# Shaping a minibinder against ribosomal protein uS11

A tryptophan on one of the target's strands offers a binder a broad aromatic face, with a tyrosine and several threonines on other strands of the same site. The target is small ribosomal subunit protein uS11 from the Microgenomates group, and the binder is a helical protein of 63 residues.

Target sequence: MAKTRQTKNKKVVKKNLRSVPKGRLYVTATFNTTLVSVTDDQGNVLCWSTAGEAGFSGSRKSTPYAATITVENAINKARVFGMSSMDVFIKGPGPGRDVALRVLKAQGVRVGMIADMTPDPHNGTRPRKAKHNK

Starting binder: SEPEEARRRLRRRIARAFRNYRRQVASIREELGPEADPGEVAELIEMAREIGEFNLRVILAEQ

The predicted pose of the binder on its target:
């Protein structure tokens, strides 16, 4: 039987190295764990990481250190796309926001917009309504 | 025609968003394996769904 190798090797033509210089980093956290997802600017998921994937278990999944490693893993996966700039979207009360910003700065990734994904039940959800510069 | 082509592009983006969500869910289940707490798995899946819904909102708002 003819072997199928000949065409599978040619799929190198469909490179995973397409350039995505600007993307989005989604950091979602609960009291139990952290999920980080990376997309392009159209919302197509490119890669993701969790605290469990990073090797943490139990209550350690929600620690700042676990979140740091989770964000680092996601950004490392995103490197194959040449991503140099990210908008950051954060959901949840955990340490994810400060951690995400610190890791992005350390990795040399430019931070664009930072926003909370969660419908905020209380606290000025809009830019200060009185801050229209008049 | 241009209107039909724009509609097809939108449908493809929406379909891709759902496919990406499903792929992320499958990966979460596979990587966590049988030792994962079912409640924790459900929580991660819900978090992935929220990301997908936000992305879908962005796609629709760009119309």
């Amino acid at each position: 039987m003819a072997k199928t190798r000949q065409t599978k090797n040619k799929k190198v033509v469909k490179k995973n190295l397409r350039s995505v210089p600007k993307g989005r980093l989604y950091v979602t956290a609960t009291f139990n764990t952290t999920l980080v997802s990376v997309t392009d600017d159209q919302g197509n998921v490119l890669c993701w990481s969790t605290a469990g994937e990073a090797g943490f278990s139990g209550s350690r999944k929600s620690t700042p250190y676990a979140a740091t490693i989770t964000v680092e893993n996601a950004i490392n996966k995103a490197r194959v796309f040449g991503m140099s700039s990210m908008d950051v979207f954060i959901k949840g009360p955990g340490p994810g926001r400060d951690v995400a910003l610190r890791v992005l700065k350390a990795q040399g990734v430019r931070v664009g917009m930072i926003a909370d994904m969660t419908p905020d039940p209380h606290n000025g959800t809009r830019p200060r309504k009185a801050k229209h510069n008049k | 025609s241009e209107p039909e082509e724009a509609r097809r592009r939108l449908r493809r983006r929406i379909a891709r968003a759902f496919r990406n969500y499903r792929r992320q869910v499958a990966s979460i289940r596979e990587e966590l394996g049988p030792e994962a707490d079912p409640g924790e798995v459900a929580e991660l899946i819900e978090m992935a769904r929220e990301i997908g819904e936000f992305n879908l909102r962005v796609i629709l708002a760009e119309q």

All structures and binding outcomes here are computed, not measured. Each design makes substitutions in the template, meaning the best binder so far, and is compared with it.

## N20S+E50L

Q: The binder's Asn20, in helix 1, grazes the target's Gly43, Asn44 and Val45, while Glu50, in helix 2, forms a salt bridge with the target's Lys91. If we introduce N20S+E50L, should we expect improvement?

A: No, expect no meaningful change, so the template stays. Ser20 brushes Asn44, and Leu50 brushes Lys91 and Met117. The binder shifts and its Asp37 pairs with the target's Lys61, which may offset the lost bridge.

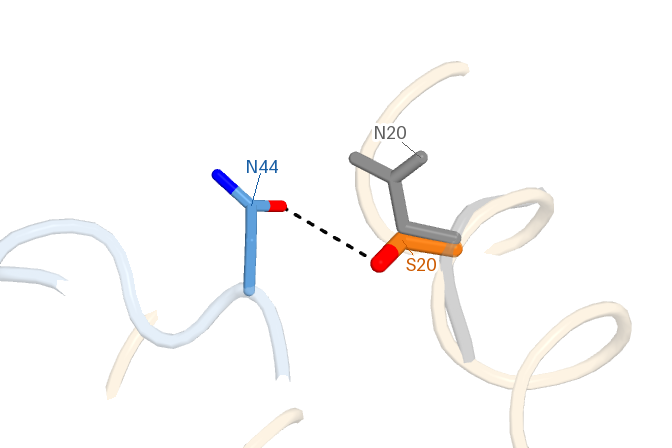
N20S near the target's Asn44, with the old binder overlaid on the new pose; old side chains are gray, new ones orange and target residues blue. These views use one predicted model apiece and draw its polar contacts as dashes; the description keeps to bonds found in a majority of the models.

## R13N+E50R

Q: The binder's Arg13, in helix 1, has no lasting target contact, and Glu50 pairs with Lys91. Does R13N+E50R make it bind better?

A: No, it is predicted to bind worse and is dropped. No reliable binding mode emerges. Arginine at 50 may repel Lys91, though R13N could also contribute.

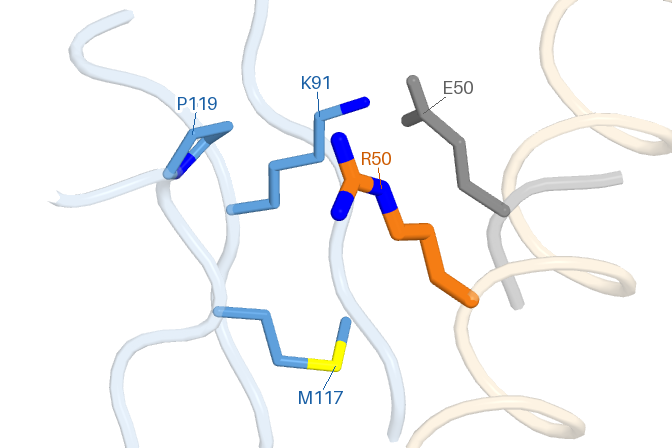
E50R with the target's Lys91, Met117 and Pro119.

## E50V

Q: Would E50V, which replaces only that partner of Lys91, make the binder better?

A: Probably not; it looks unchanged, and the template stays. Val50 rests against the target's Met117 as the binder repositions. The salt bridge seems dispensable here, perhaps because nonpolar contact compensates.

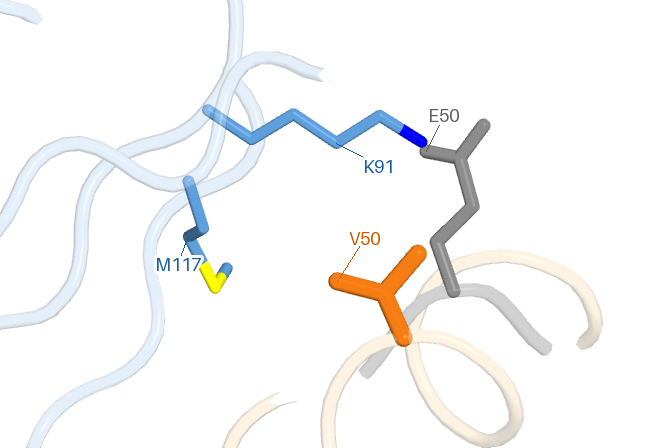
E50V with the target's Lys91 and Met117.

## S27W

Q: The binder's Ser27, in helix 1, lies against the target's Trp48. What does S27W mean for target engagement?

A: Probably no change, so it is not kept. Trp27 covers the target's Val45, Leu46 and Trp48, but the binder moves and its Glu43 loses hydrogen bonds to the target's Thr30 and Asn32. Gain and loss may cancel.

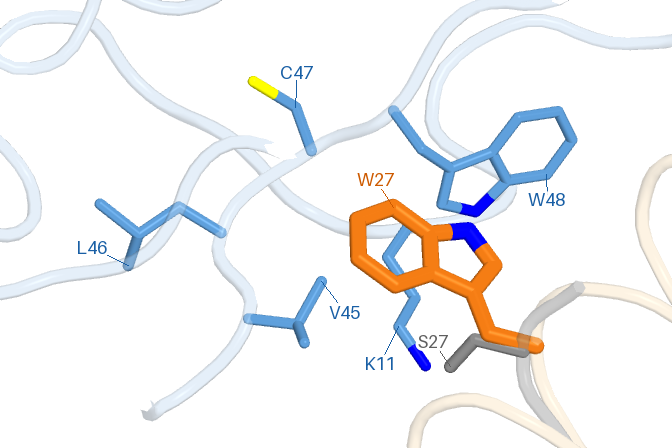
S27W with the target's Val45, Leu46, Cys47 and Trp48, the old binder overlaid on the new pose.

## L32H

Q: The binder's Leu32, in helix 1, makes no consistent target contact. After L32H, how well does it bind?

A: Probably about as well as before, and the template stays. His32 only skims the target's Thr50, apparently too little to matter.

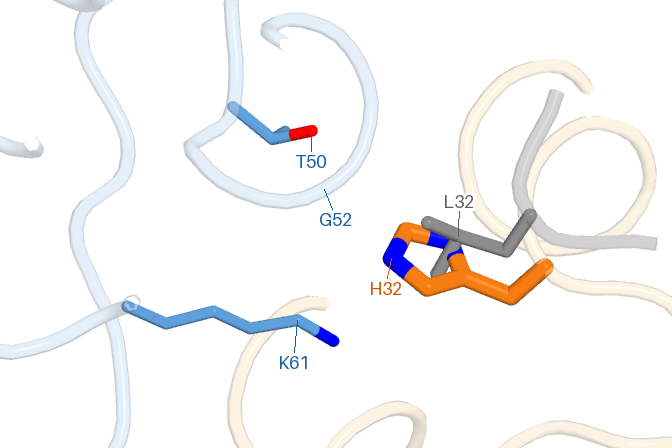
L32H with the target's Thr50, Gly52 and Lys61.

## E35R+N55I

Q: The binder's Glu35 sits in a loop, off the target, while Asn55 in helix 2 touches and hydrogen-bonds to the target's Tyr26. Does E35R+N55I disrupt association?

A: No, association is predicted to improve, and this becomes the template. Ile55 lies against Tyr26 and Gly43, while Arg35 stays clear of the target. A nonpolar neighbour may suit the tyrosine ring better than a hydrogen bond does, but the two substitutions cannot be separated.

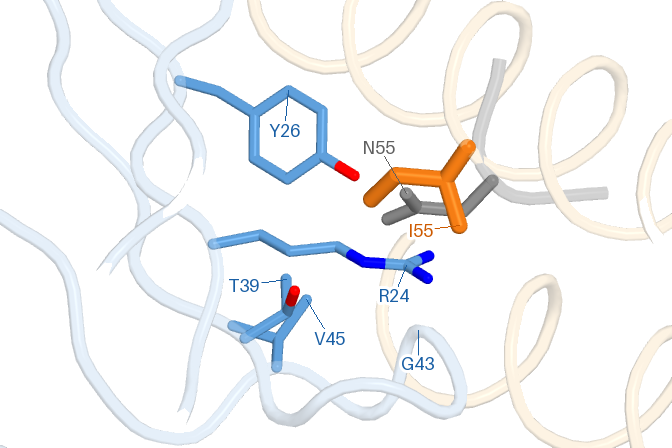
N55I with the target's Arg24, Tyr26, Thr39, Gly43 and Val45.

## A17S

Q: The binder's Ala17, in helix 1, has no persistent target contact. Should we expect A17S to help?

A: No, expect a decline; alanine stays. Ser17 finds no partner either, and the binder's Glu43 loses its hydrogen bond to Thr30. Local contacts do not explain this, though serine's weaker preference for helices might.

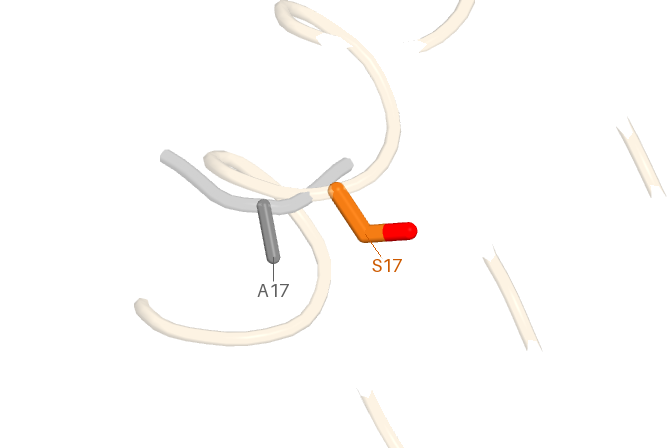
A17S, with no target residue close enough to draw.

## A48G

Q: The binder's Ala48, in helix 2, lightly touches the target's Leu35. Does A48G improve binding?

A: No, predicted binding worsens, and it is discarded. The complex cannot be modelled with confidence. Glycine may loosen the helix that supplies much of the interface.

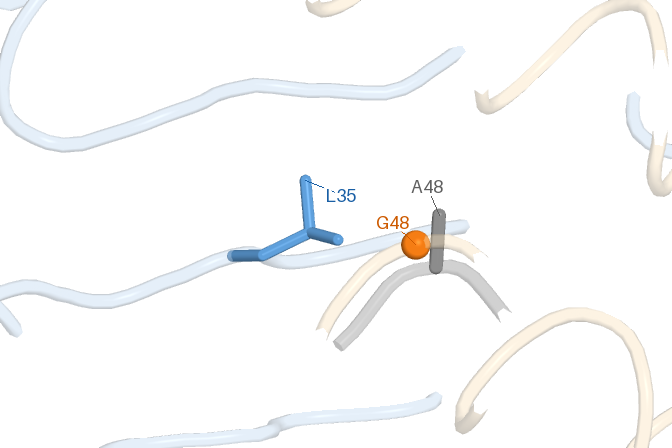
A48G near the target's Leu35, with the variant overlaid on the earlier pose.

## R13Y+L44F+F54M

Q: The binder's Arg13 now hydrogen-bonds to the target's Gln42, near the like-charged Arg24. In helix 2, Leu44 meets Thr33 and Thr50, and Phe54 meets Tyr26, Phe89 and Met117. Would R13Y+L44F+F54M make the binder better?

A: Probably not; it looks far worse and is dropped. No dependable placement is found. A lost hydrogen bond, crowding at 44 or removal of the ring at 54 could each be responsible.

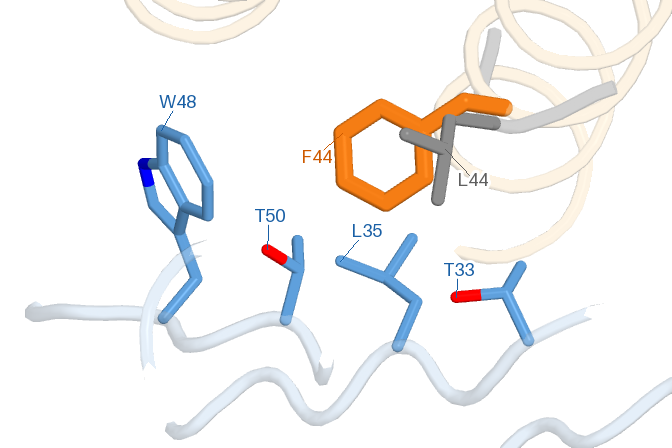
L44F with the target's Thr33, Leu35, Trp48 and Thr50, the variant overlaid on the earlier pose.

## S27E

Q: The binder's Ser27 still lies against Trp48. What do we predict for engagement after S27E?

A: Probably stronger engagement, and this becomes the template. Glu27 keeps the contact and adds a hydrogen bond to Trp48, while the binder's Leu32 reaches Thr50 and Glu53. Glutamate can accept a bond from the indole NH, which may explain why it helps where tryptophan's bulk does not.

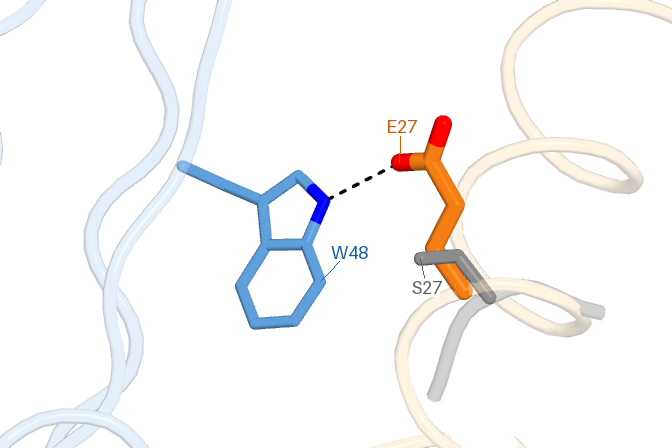
S27E beside the target's Trp48.

## I28S+E31V+I51M

Q: In the binder's helix 1, Ile28 and Glu31 touch Trp48, with Glu31 near the target's like-charged Glu53. Ile51, in helix 2, contacts Tyr26, Thr28, Leu35 and Met117. After I28S+E31V+I51M, how well does it bind?

A: Probably less well, so the template stays. Ser28 leaves the target, Val31 just reaches Glu53, and Met51 meets Tyr26, Leu35, Val36 and Ser37 as the binder slides. Uncovering Trp48 is a plausible cost, though no substitution is tested alone.

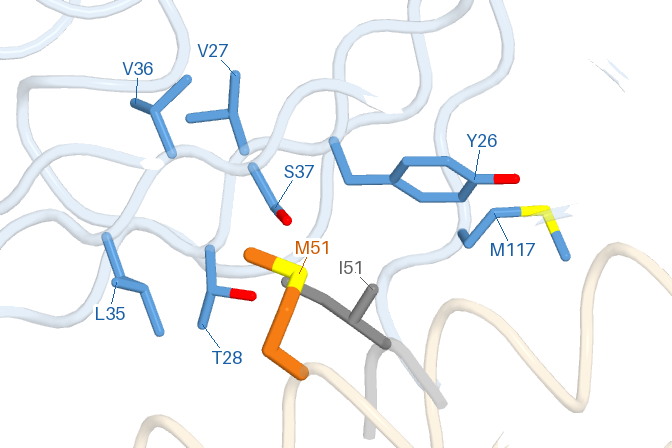
I51M with the target's Tyr26, Thr28, Leu35, Val36, Ser37 and Met117.

## Y21H

Q: The binder's Tyr21, in helix 1, has no regular target contact. Does Y21H disrupt association?

A: No, predicted association improves greatly, giving a new template. His21 merely brushes the target's Val45, too little to explain the gain. The binder's Arg13 gains a hydrogen bond to the backbone of Gln42, so the smaller ring may let helix 1 settle better.

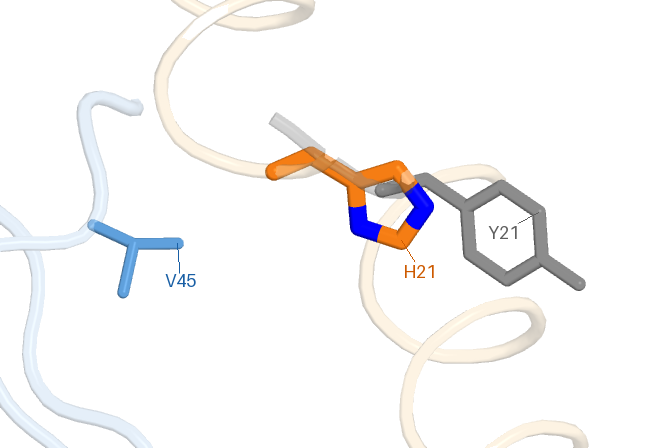
Y21H beside the target's Val45.

## N20I+E31W

Q: The binder's Asn20 now rests on Asn44 and Val45, and Glu31 on Trp48 near Glu53. If we introduce N20I+E31W, should we expect improvement?

A: No, expect a steep decline; neither is kept. Ile20 retains the same neighbours and Trp31 spans Trp48, Gly52 and Glu53. The binder shifts, however, breaking hydrogen bonds from its Arg13 to Gln42 and its Ala17 backbone to Asn44. Bulk at either position may lever helix 1 off this target loop.

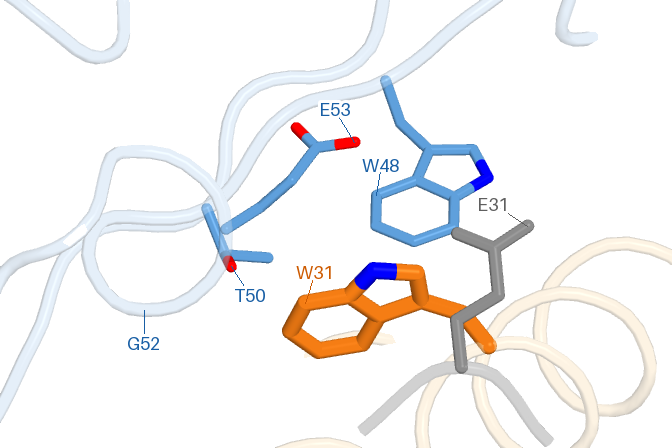
E31W with the target's Trp48, Thr50, Gly52 and Glu53.

## Q24M+E31A

Q: The binder's Gln24, in helix 1, hydrogen-bonds to the target's Ser37 and touches Val45 and Trp48, while Glu31 also touches Trp48. Does Q24M+E31A improve binding?

A: No, it is predicted to bind far worse, and the template stays. Met24 keeps Val45 and Trp48 but cannot replace the hydrogen bond, and Ala31 hardly reaches Trp48. The binder also loses its Arg13 and Ala17 bonds to the loop and its Glu50 salt bridge, suggesting poorer seating overall.

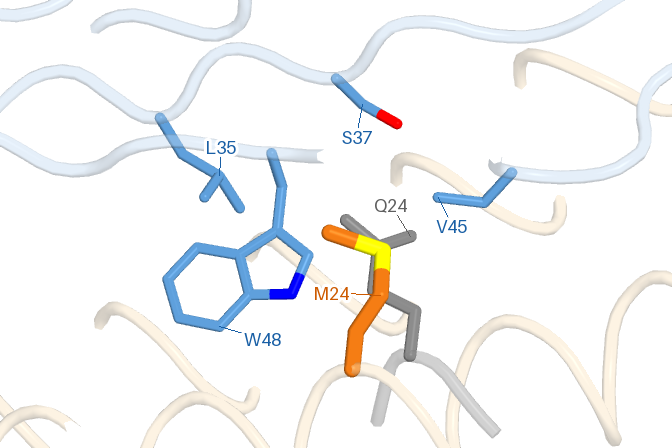
Q24M with the target's Leu35, Ser37, Val45 and Trp48.

## N20S+Q24M+E31A

Q: The template's Asn20 contacts Asn44 and Val45, Gln24 contacts Ser37, Val45 and Trp48, and Glu31 contacts Trp48. Would N20S+Q24M+E31A make the binder better?

A: Probably, yes, and all three are carried forward. Ser20 keeps its neighbours and hydrogen-bonds to the backbone of Val45, while Met24 and Ala31 make the same contacts as in the previous design. Only N20S separates the two, so it accounts for the reversal, perhaps by anchoring helix 1 close to the loop. Its value may depend on context, since N20S+E50L brings no predicted gain in the starting binder.

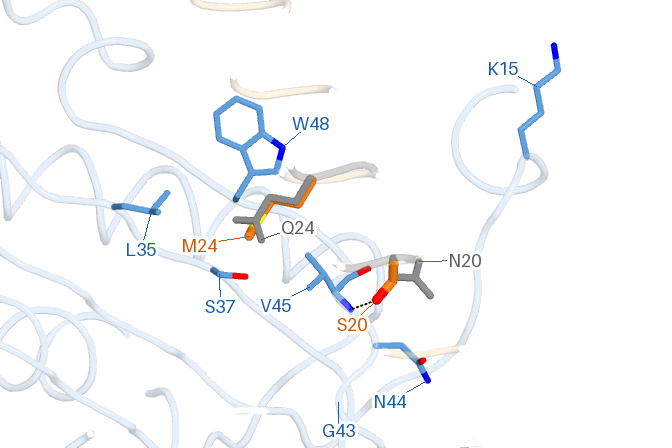
Q24M and N20S with the target's Leu35, Ser37, Gly43, Asn44, Val45 and Trp48.

## L44T+I59M

Q: In the binder's helix 2, Leu44 rests against Thr50 and Ile59 grazes Gln42. What does L44T+I59M mean for engagement?

A: Probably weaker engagement, so it is dropped. Thr44 only skims Leu35 and Thr50, while Met59 presses against Gln42 and Gly43. The binder's Arg13 loses its bonds to the backbone of the target's Asp41 and Gln42, possibly displaced by methionine.

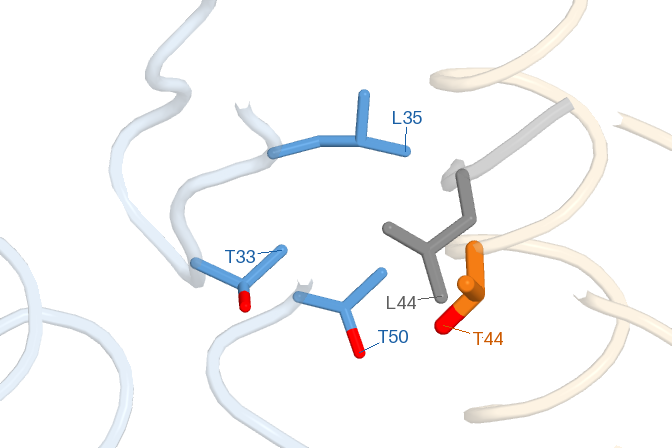
L44T with the target's Thr33, Leu35 and Thr50.

## I59M

Q: The binder's Ile59 lies at the edge of Gln42. After I59M alone, how well does it bind?

A: Probably less well, and isoleucine stays. Met59 makes only slight contact with Gln42, yet Arg13 again loses those backbone bonds. I59M is thus enough for a predicted decline without L44T, perhaps by unsettling the loop contacts.

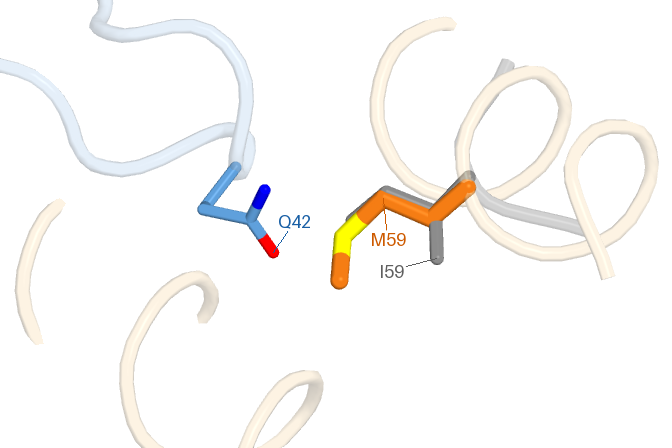
I59M beside the target's Gln42.

## The final design

The best design carries N20S+Y21H+Q24M+S27E+E31A+E35R+N55I. Its interface is modelled with confidence, and it is predicted to bind far better than the starting binder.

Final binder: SEPEEARRRLRRRIARAFRSHRRMVAEIREALGPRADPGEVAELIEMAREIGEFILRVILAEQ

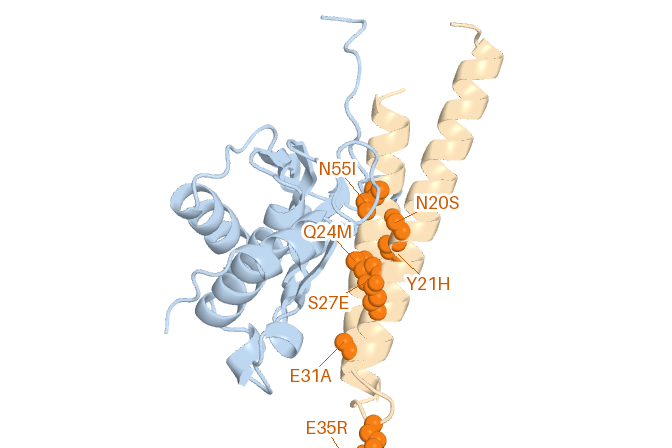
The whole final complex, with the target pale blue, the binder pale orange and side chains that differ from the start as orange spheres.

## What this target wants

The predictions favor a nonpolar face on helix 2. The binder's Met47, Ile51, Phe54 and Ile55 cover the target's strands around Tyr26, Thr28, Leu35 and Phe89, with Leu44 against Thr50. At the margins, binder Glu43 hydrogen-bonds to Thr30 and Asn32, and Glu40, Glu50 and Glu62 pair with Lys61, Lys91 and Arg24, though position 50 also tolerates valine in the starting binder.

On helix 1, they favor surrounding the target's Trp48 with nonpolar Met24 and Ile28 and a hydrogen-bond acceptor at 27. Histidine is preferred to tyrosine at 21. Arg13, the Ala17 backbone and a small Ser20 hydrogen-bond to the target's stretch from Asp41 to Val45, and several declines coincide with losing the bonds at 13 or 17.

They disfavor serine at 17, glycine at 48, methionine at 59, and Q24M+E31A without Ser20. Arginine at 50 and bulky replacements at 20, 31 or 44 are also suspect, though seen only alongside other substitutions.